# A minibinder against a Bacteroidota sigma-70

The binder covers a mostly helical surface in the C-terminal half of sigma-70, an RNA polymerase subunit from Bacteroidota, where hydrophobic side chains lie among charged ones. Every structure and binding effect described here is a computed prediction, and nothing has been measured.

Target sequence, possibly a single domain: MLLTEPEIIKKAAAGDRSAFRMLVETHQRFVYTVAFRVLNNTNDAEDATQETFIRLWKNLPRYKAEIKLSTWLYRIVTNICLDLLKSAHYKRNRMTLDIVKQTNEIHARSADGIMQLHDLTKAVEEAAAQLPHVQKIIFVLRDLQGLSPEEVSSVLETSEKKIKSNLYHARIAIGKYLKQHYQVQNLTEL

Starting 64-residue binder: MLEERVRKRKEAIIKYAREQGNEELAKKLEGLDPLRIHYITIIEIAPSDDPEDTAEALKEYFSQ

Backbone model:
Amino acid sequence: MLLTEPEIIKKAAAGDRSAFRMLVETHQRFVYTVAFRVLNNTNDAEDATQETFIRLWKNLPRYKAEIKLSTWLYRIVTNICLDLLKSAHYKRNRMTLDIVKQTNEIHARSADGIMQLHDLTKAVEEAAAQLPHVQKIIFVLRDLQGLSPEEVSSVLETSEKKIKSNLYHARIAIGKYLKQHYQVQNLTEL
Amino acid sequence: MLEERVRKRKEAIIKYAREQGNEELAKKLEGLDPLRIHYITIIEIAPSDDPEDTAEALKEYFSQ
């Protein structure tokens, strides 16, 4: 009989390190993906991922099965990322007075002027990096991770109305960014 | 997750297009990756979850 995730969590909460390792192996990739999409920096995303699982380990005895583990992990990683953006971004801004002058690469367009899907995905992520922190996190969770409004509401502990409003503004800002920095003409070629 | 949601959204948009008799649009959308359709809808057209509004906007988009 295969161990269920609730059984693995129960063992890990009791101090079973092998059970905890199983939880890390199952979930670390998506935690890193979220962290990287929010932080846009490999080293910072690795640090946020490690800190997420440290906090998970410390807090597992308090875990309640009414909330999915993935929702709890989203809460932990998004809180860590937001705190880091406030700290690290502030420190970098003191060292670099004009961070918005990042060079936007106009990556290869195909011969017919159509942006490849991989390059479009990178351009969307680059555009999202320019968003205000809360809008960026909501966009990442909704449009890059695919969480429902209800799931994002549970993760961020904010209303669905506020999520909808922030998402609307985020999508508009991304569209403006892409028009200003990329030639997004036809997205139909595969 | 995102993969499932974008696939279902593509299916809903295509269904609506066929119900309106727009087989040309339906065939064009069938040939596109669901993720590309997702990016088109959020970036270029209208941030609406309504597949009918999305299909109408995509019709106009591809006619340009």
């Amino acid at each position: 009989m295969l161990l269920t995730e609730p059984e693995i969590i129960k063992k890990a909460a009791a101090g079973d390190r092998s059970a905890f390792r199983m939880l890390v192996e199952t979930h670390q990739r998506f935690v890193y993906t979220v962290a990287f999409r929010v932080l846009n920096n490999t080293n910072d995303a690795e640090d946020a991922t490690q800190e997420t699982f440290i906090r998970l380990w410390k807090n597992l005895p308090r875990y309640k099965a009414e909330i999915k583990l993935s929702t709890w992990l989203y809460r932990i990683v998004t809180n860590i990322c937001l705190d880091l953006l406030k700290s690290a971004h502030y420190k970098r801004n003191r060292m670099t007075l004009d961070i918005v002058k990042q060079t936007n690469e106009i990556h290869a367009r195909s011969a017919d002027g159509i942006m490849q899907l991989h390059d479009l995905t990178k351009a969307v992520e680059e555009a999202a990096a320019q968003l205000p922190h809360v809008q960026k996190i909501i966009f990442v969770l909704r449009d890059l991770q695919g969480l429902s409004p209800e799931e994002v509401s549970s993760v961020l502990e904010t209303s669905e109305k506020k999520i909808k409003s922030n998402l609307y503004h985020a999508r508009i800002a991304i569209g403006k960014y892409l028009k200003q920095h990329y030639q997004v003409q036809n997205l139909t070629e595969l | 997750m995102l993969e499932e949601r974008v696939r279902k959204r593509k299916e809903a948009i295509i269904k609506y297009a066929r119900e309106q008799g727009n087989e040309e649009l339906a065939k064009k959308l069938e040939g596109l990756d669901p993720l590309r359709i997702h990016y088109i809808t959020i970036i270029e057209i209208a941030p609406s979850d309504d597949p009918e509004d999305t299909a109408e906007a995509l019709k106009e988009y591809f006619s340009q």

Each variant is compared with the parent, the best design so far. All residues mentioned with numbers above 100 belong to the target, and the rest to the binder.

## 1. L2->F + L35->I + I40->T

What happens when three hydrophobic contacts change together? The combination is predicted to be very harmful. In the parent, L2 in helix 1 rests against target D143, L144 and G146, while L35 and I40 in helix 3 meet L117 and L187. The variant cannot be placed reliably on the target, and no single substitution can be blamed.

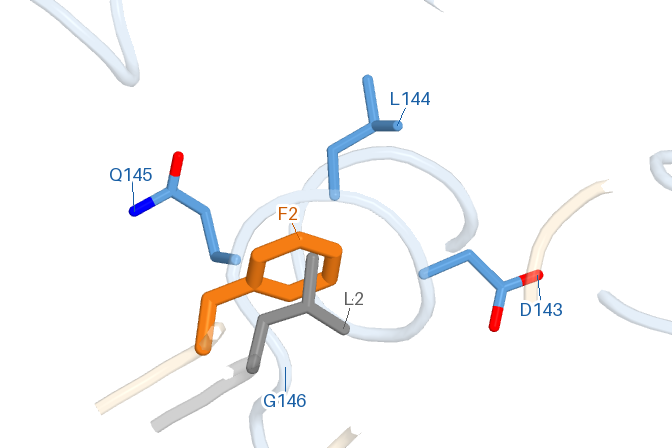
L2->F near target D143, L144, Q145 and G146, with the old side chain gray, the new one orange and target residues blue. Throughout, dashed lines are the polar contacts of just the one model drawn; only those that persist from model to model count as bonds in the text.

## 2. L2->N

Can a polar side chain replace this leucine? Here the substitution is predicted to be harmful. N2 hydrogen-bonds to the target's L144 backbone and touches Q145, but gives up leucine's packing against D143, L144 and G146. In this parent, the new bond apparently does not cover that loss.

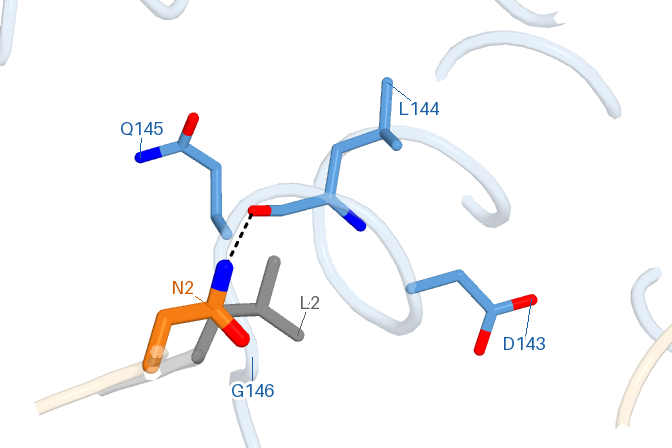
L2->N near target D143, L144, Q145 and G146.

## 3. R5->Q + L32->I

How about removing a charge in helix 1 and reshaping a loop residue? The pair is predicted to be helpful and enters the parent. Q5 lies against target G146 as arginine did, and position 32 has no lasting target contact before or after. Binder I40 newly reaches T188, but the contacts do not show which substitution matters.

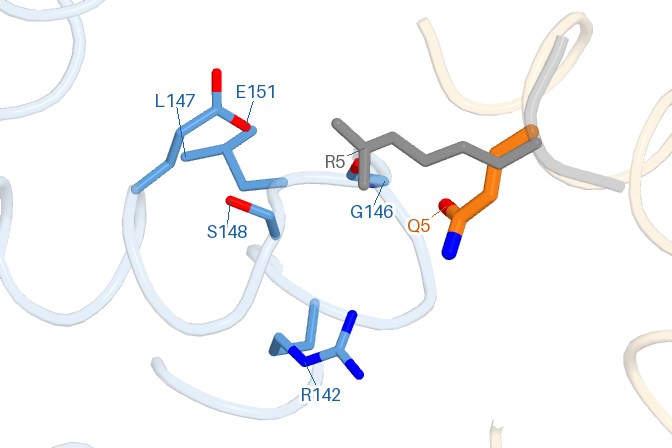
R5->Q near target R142, G146, L147 and E151.

## 4. I45->G + A46->M + S48->P

What does rebuilding the loop after helix 3 do? It is predicted to be helpful, and all three substitutions are kept. None of the old residues had a steady hold on the target. Now P48 nestles against K164, L167 and Y168, the M46 backbone hydrogen-bonds to R171, and G45 grazes the surface.

Some packing is lost elsewhere, including binder I43 against I174. Flexible glycine and rigid proline may together shape the loop to fit the target helix, though the credit belongs to the set.

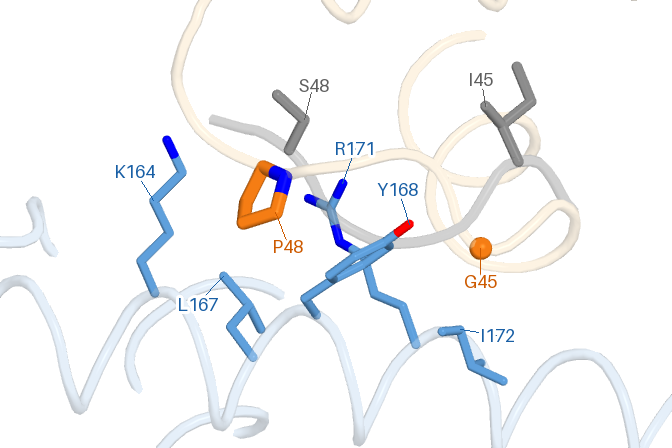
S48->P and I45->G near target K164, L167, Y168 and R171, with the old binder laid onto the new pose.

## 5. Q5->E + I43->M

What about an acid at position 5 and a longer side chain at 43? Together they are predicted to be harmless, with no clear gain, so the parent stands. E5 still meets target G146, and M43 keeps L178 and L187 while adding V184. Binder R9 gains a salt bridge to D143, but L35 leaves L117. Methionine's flexible, nonpolar chain seems compatible with this hydrophobic patch.

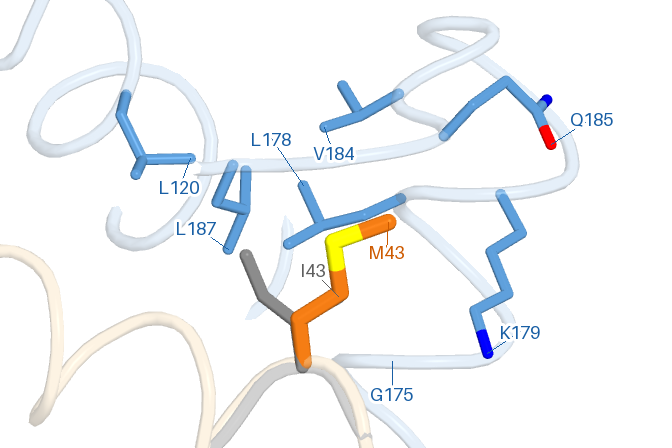
I43->M near target L178, V184 and L187.

## 6. M1->L + R36->H + I40->W

How do rings in helix 3 fare, alongside a new first residue? The prediction is that this set is very harmful. L1 settles against target G146 and L147, and W40 adds L190 to its T188 contact. H36 touches L117 and L190 but lacks arginine's hydrogen bonds to the M115 and L187 backbones.

The E44 salt bridge to target K179 and the M46 bond to R171 also disappear. Extra packing may be a poor trade for these polar links.

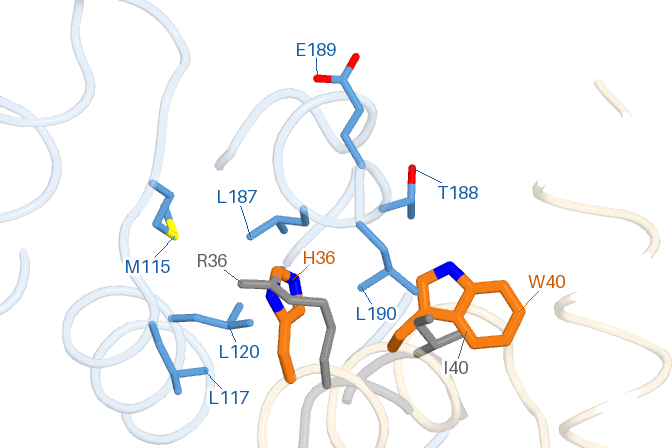
R36->H and I40->W near target M115, L117, L187, T188 and L190.

## 7. L2->N

Does this substitution behave the same way in the current parent? This time it is predicted to be harmless, though no improvement, and the parent is unchanged. N2 loses leucine's contacts with target L144, Q145 and G146, and the binder's P47 and P48 lose some packing. Meanwhile, M1, Q5 and T41 gain hydrogen bonds to L144, G146 and R171, respectively. These may compensate, suggesting that the value of L2 depends on the surrounding design.

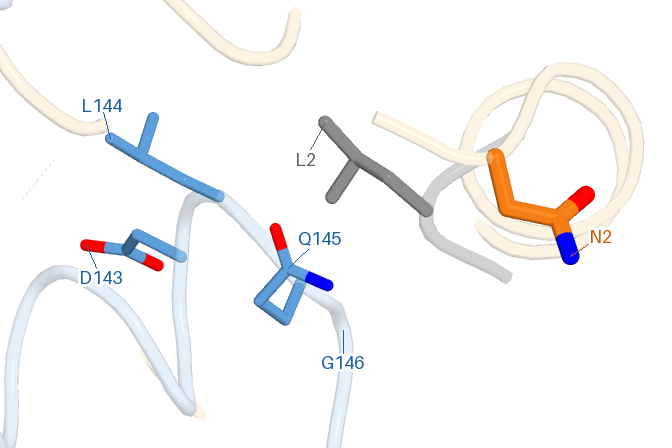
L2->N in the later parent, near target D143, L144, Q145 and G146.

## 8. M46->P

What would another proline do to the loop? It is predicted to be very harmful. The backbone hydrogen bond from position 46 to target R171 fades to a glancing contact. Binder P48 also leaves K164 and L167, and I40 leaves T188. Proline's ring restricts the backbone, probably denying the loop the shape those contacts require.

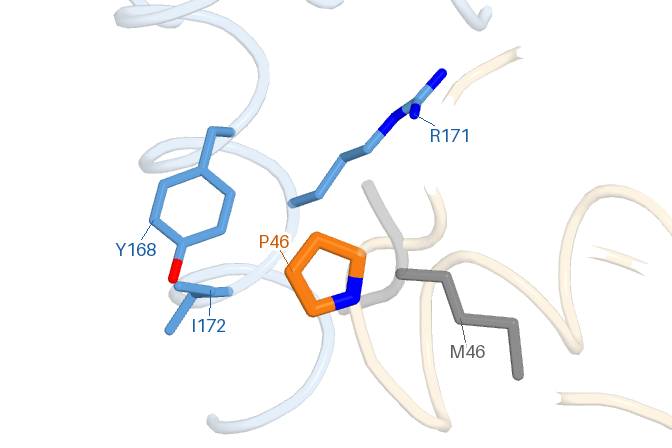
M46->P near target Y168, R171 and I172.

## 9. I43->Y

How does an aromatic residue do at position 43? Tyrosine is predicted to be harmful. It keeps isoleucine's contacts with target L178 and L187, adds K179 and V184, and hydrogen-bonds to the V184 backbone. These gains do not explain the result. Perhaps a rigid ring with a polar tip suits the patch less well than isoleucine or methionine.

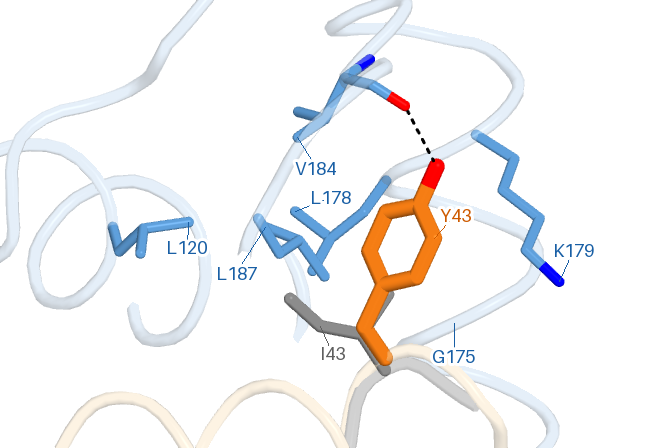
I43->Y near target L178, K179, V184 and L187.

## 10. R9->S

Does a residue outside the interface matter? This substitution in helix 1 is predicted to be helpful, and it joins the parent. Neither arginine nor serine holds a steady contact with the target here, so the contacts offer no explanation. An indirect effect on the binder's charge or conformation is possible.

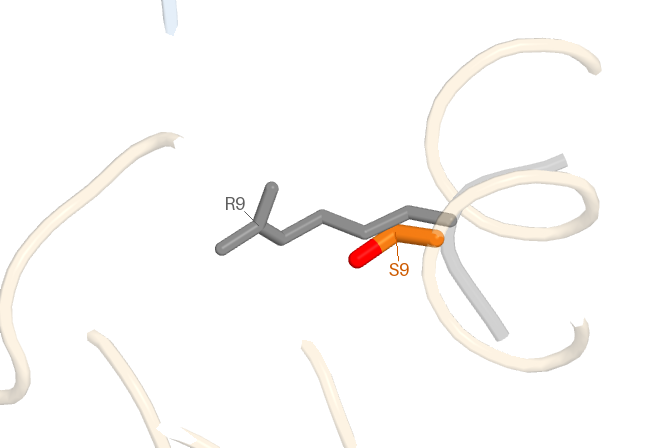
R9->S, with no target residue close enough to be drawn.

## 11. R36->Q + T41->P + D49->I

What follows from removing two charges and putting proline in helix 3? The trio is predicted to be very harmful, and no dependable binding arrangement emerges. In the parent, R36 hydrogen-bonds to the target's M115 backbone and lies against L117, T41 brushes R171, and D49 pairs with R142. Glutamine has less reach, proline can disrupt a helix, and isoleucine cannot form a salt bridge. Any of these could contribute.

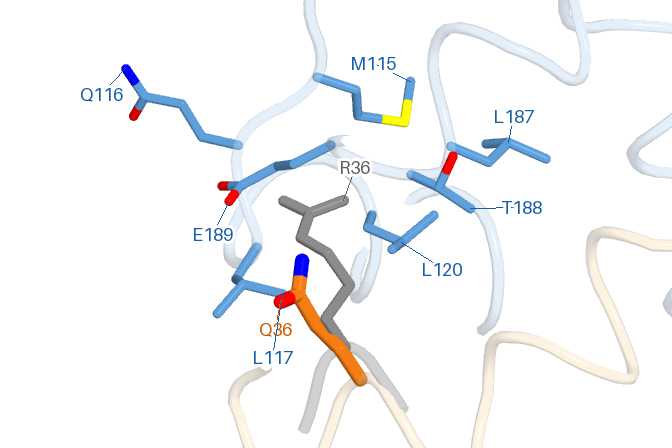
R36->Q near target M115, L117 and L187, with the variant laid onto the earlier design's pose.

## 12. I43->D + P48->D

Can aspartates take over these two sites? The pair is predicted to be very harmful, leaving the binder's placement uncertain. I43 had faced target L178 and L187, and P48 had fitted against K164, L167 and Y168. Burying charge against leucines is generally costly, even with basic residues nearby, though the two effects cannot be separated here.

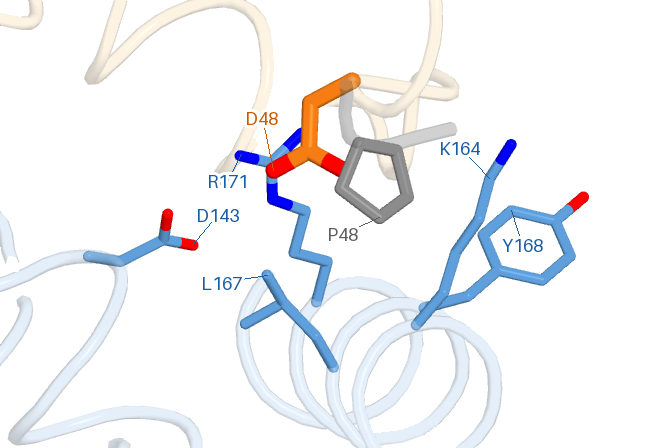
P48->D near target K164, L167, Y168 and R171, with the variant laid onto the earlier design's pose.

## 13. I42->L + G45->Y + P47->A

What if a conservative swap in helix 3 accompanies two loop substitutions? Taken together, they are predicted to be very harmful. L42 retains isoleucine's contacts with target F139, D143 and R171. However, Y45 makes no steady contact, A47 loses proline's hold on Y168, and neighboring P48 slips off L167 and Y168. The losses point toward loop shape, without clearing L42.

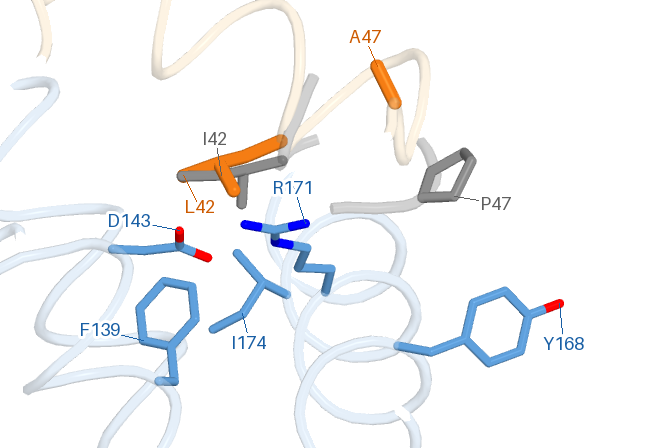
I42->L and P47->A near target F139, D143, Y168 and R171.

## 14. I42->W

How much room is there at position 42? Tryptophan alone is predicted to be very harmful. Isoleucine sits among target F139, D143 and R171, whereas the variant finds no convincing position on the target. The large indole ring probably exceeds the available space.

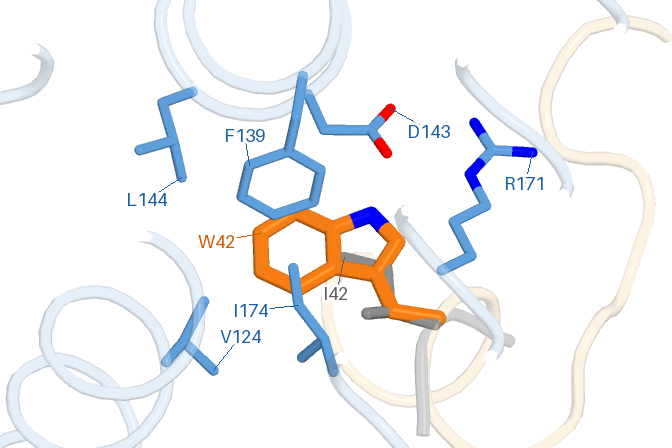
I42->W near target F139, D143, R171 and I174.

## 15. L2->A + P47->L + P48->R

What comes of trimming position 2 and replacing both loop prolines? This variant is predicted to be very harmful. A2 loses target L144 and G146, L47 meets R171 instead of Y168, and R48 loses the contacts with K164, L167 and Y168. Binder M1 and R36 shed packing too. Since this parent's predecessor tolerated losing L2, the prolines are the likelier cause, although neither is tested alone.

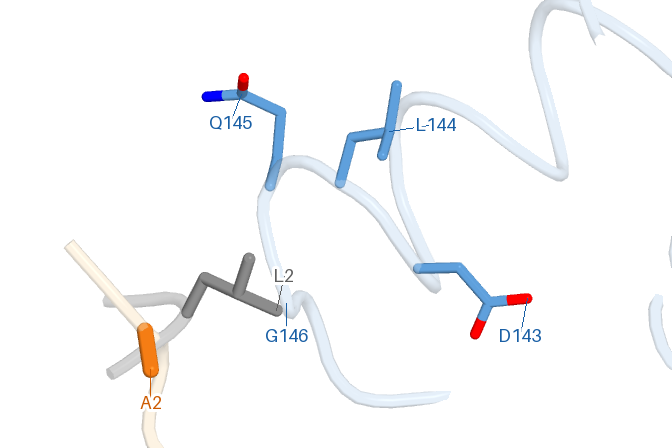
L2->A near target D143, L144, Q145 and G146.

## The resulting design

Variant 10 is the best overall, carrying R5->Q + R9->S + L32->I + I45->G + A46->M + S48->P. It is predicted to bind far better than the starting design, with a confidently modelled interface.

Final sequence: MLEEQVRKSKEAIIKYAREQGNEELAKKLEGIDPLRIHYITIIEGMPPDDPEDTAEALKEYFSQ

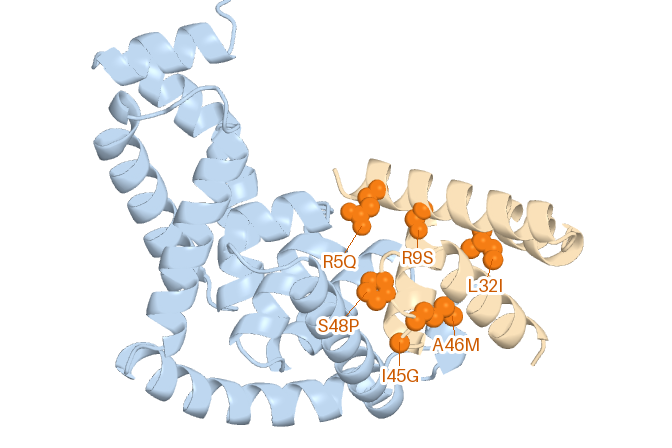
The final complex, with the target pale blue, the binder pale orange and side chains that differ from the start as orange spheres.

## What does this target want from a binder?

The predictions favor hydrophobic packing along helix 3: compact I42 against target F139, and an aliphatic residue at 43 against L178 and L187. Y39, never varied, spans target L117, L120, T121 and V124. In the following loop, they favor G45, a backbone at 46 that can bond to R171, and prolines at 47 and 48 against Y168.

Polar links surround this core: binder R36 and H38 bond to the target's M115 and D143 backbones, while E44 and D49 pair with K179 and R142. None is tested in isolation. Leucine is the safer choice at position 2, although its importance varies with the parent.

The predictions argue against tryptophan at 42, tyrosine at 43 and proline at 46. From combined substitutions, they also caution against acids at 43 and 48, replacing R36, and removing the loop prolines.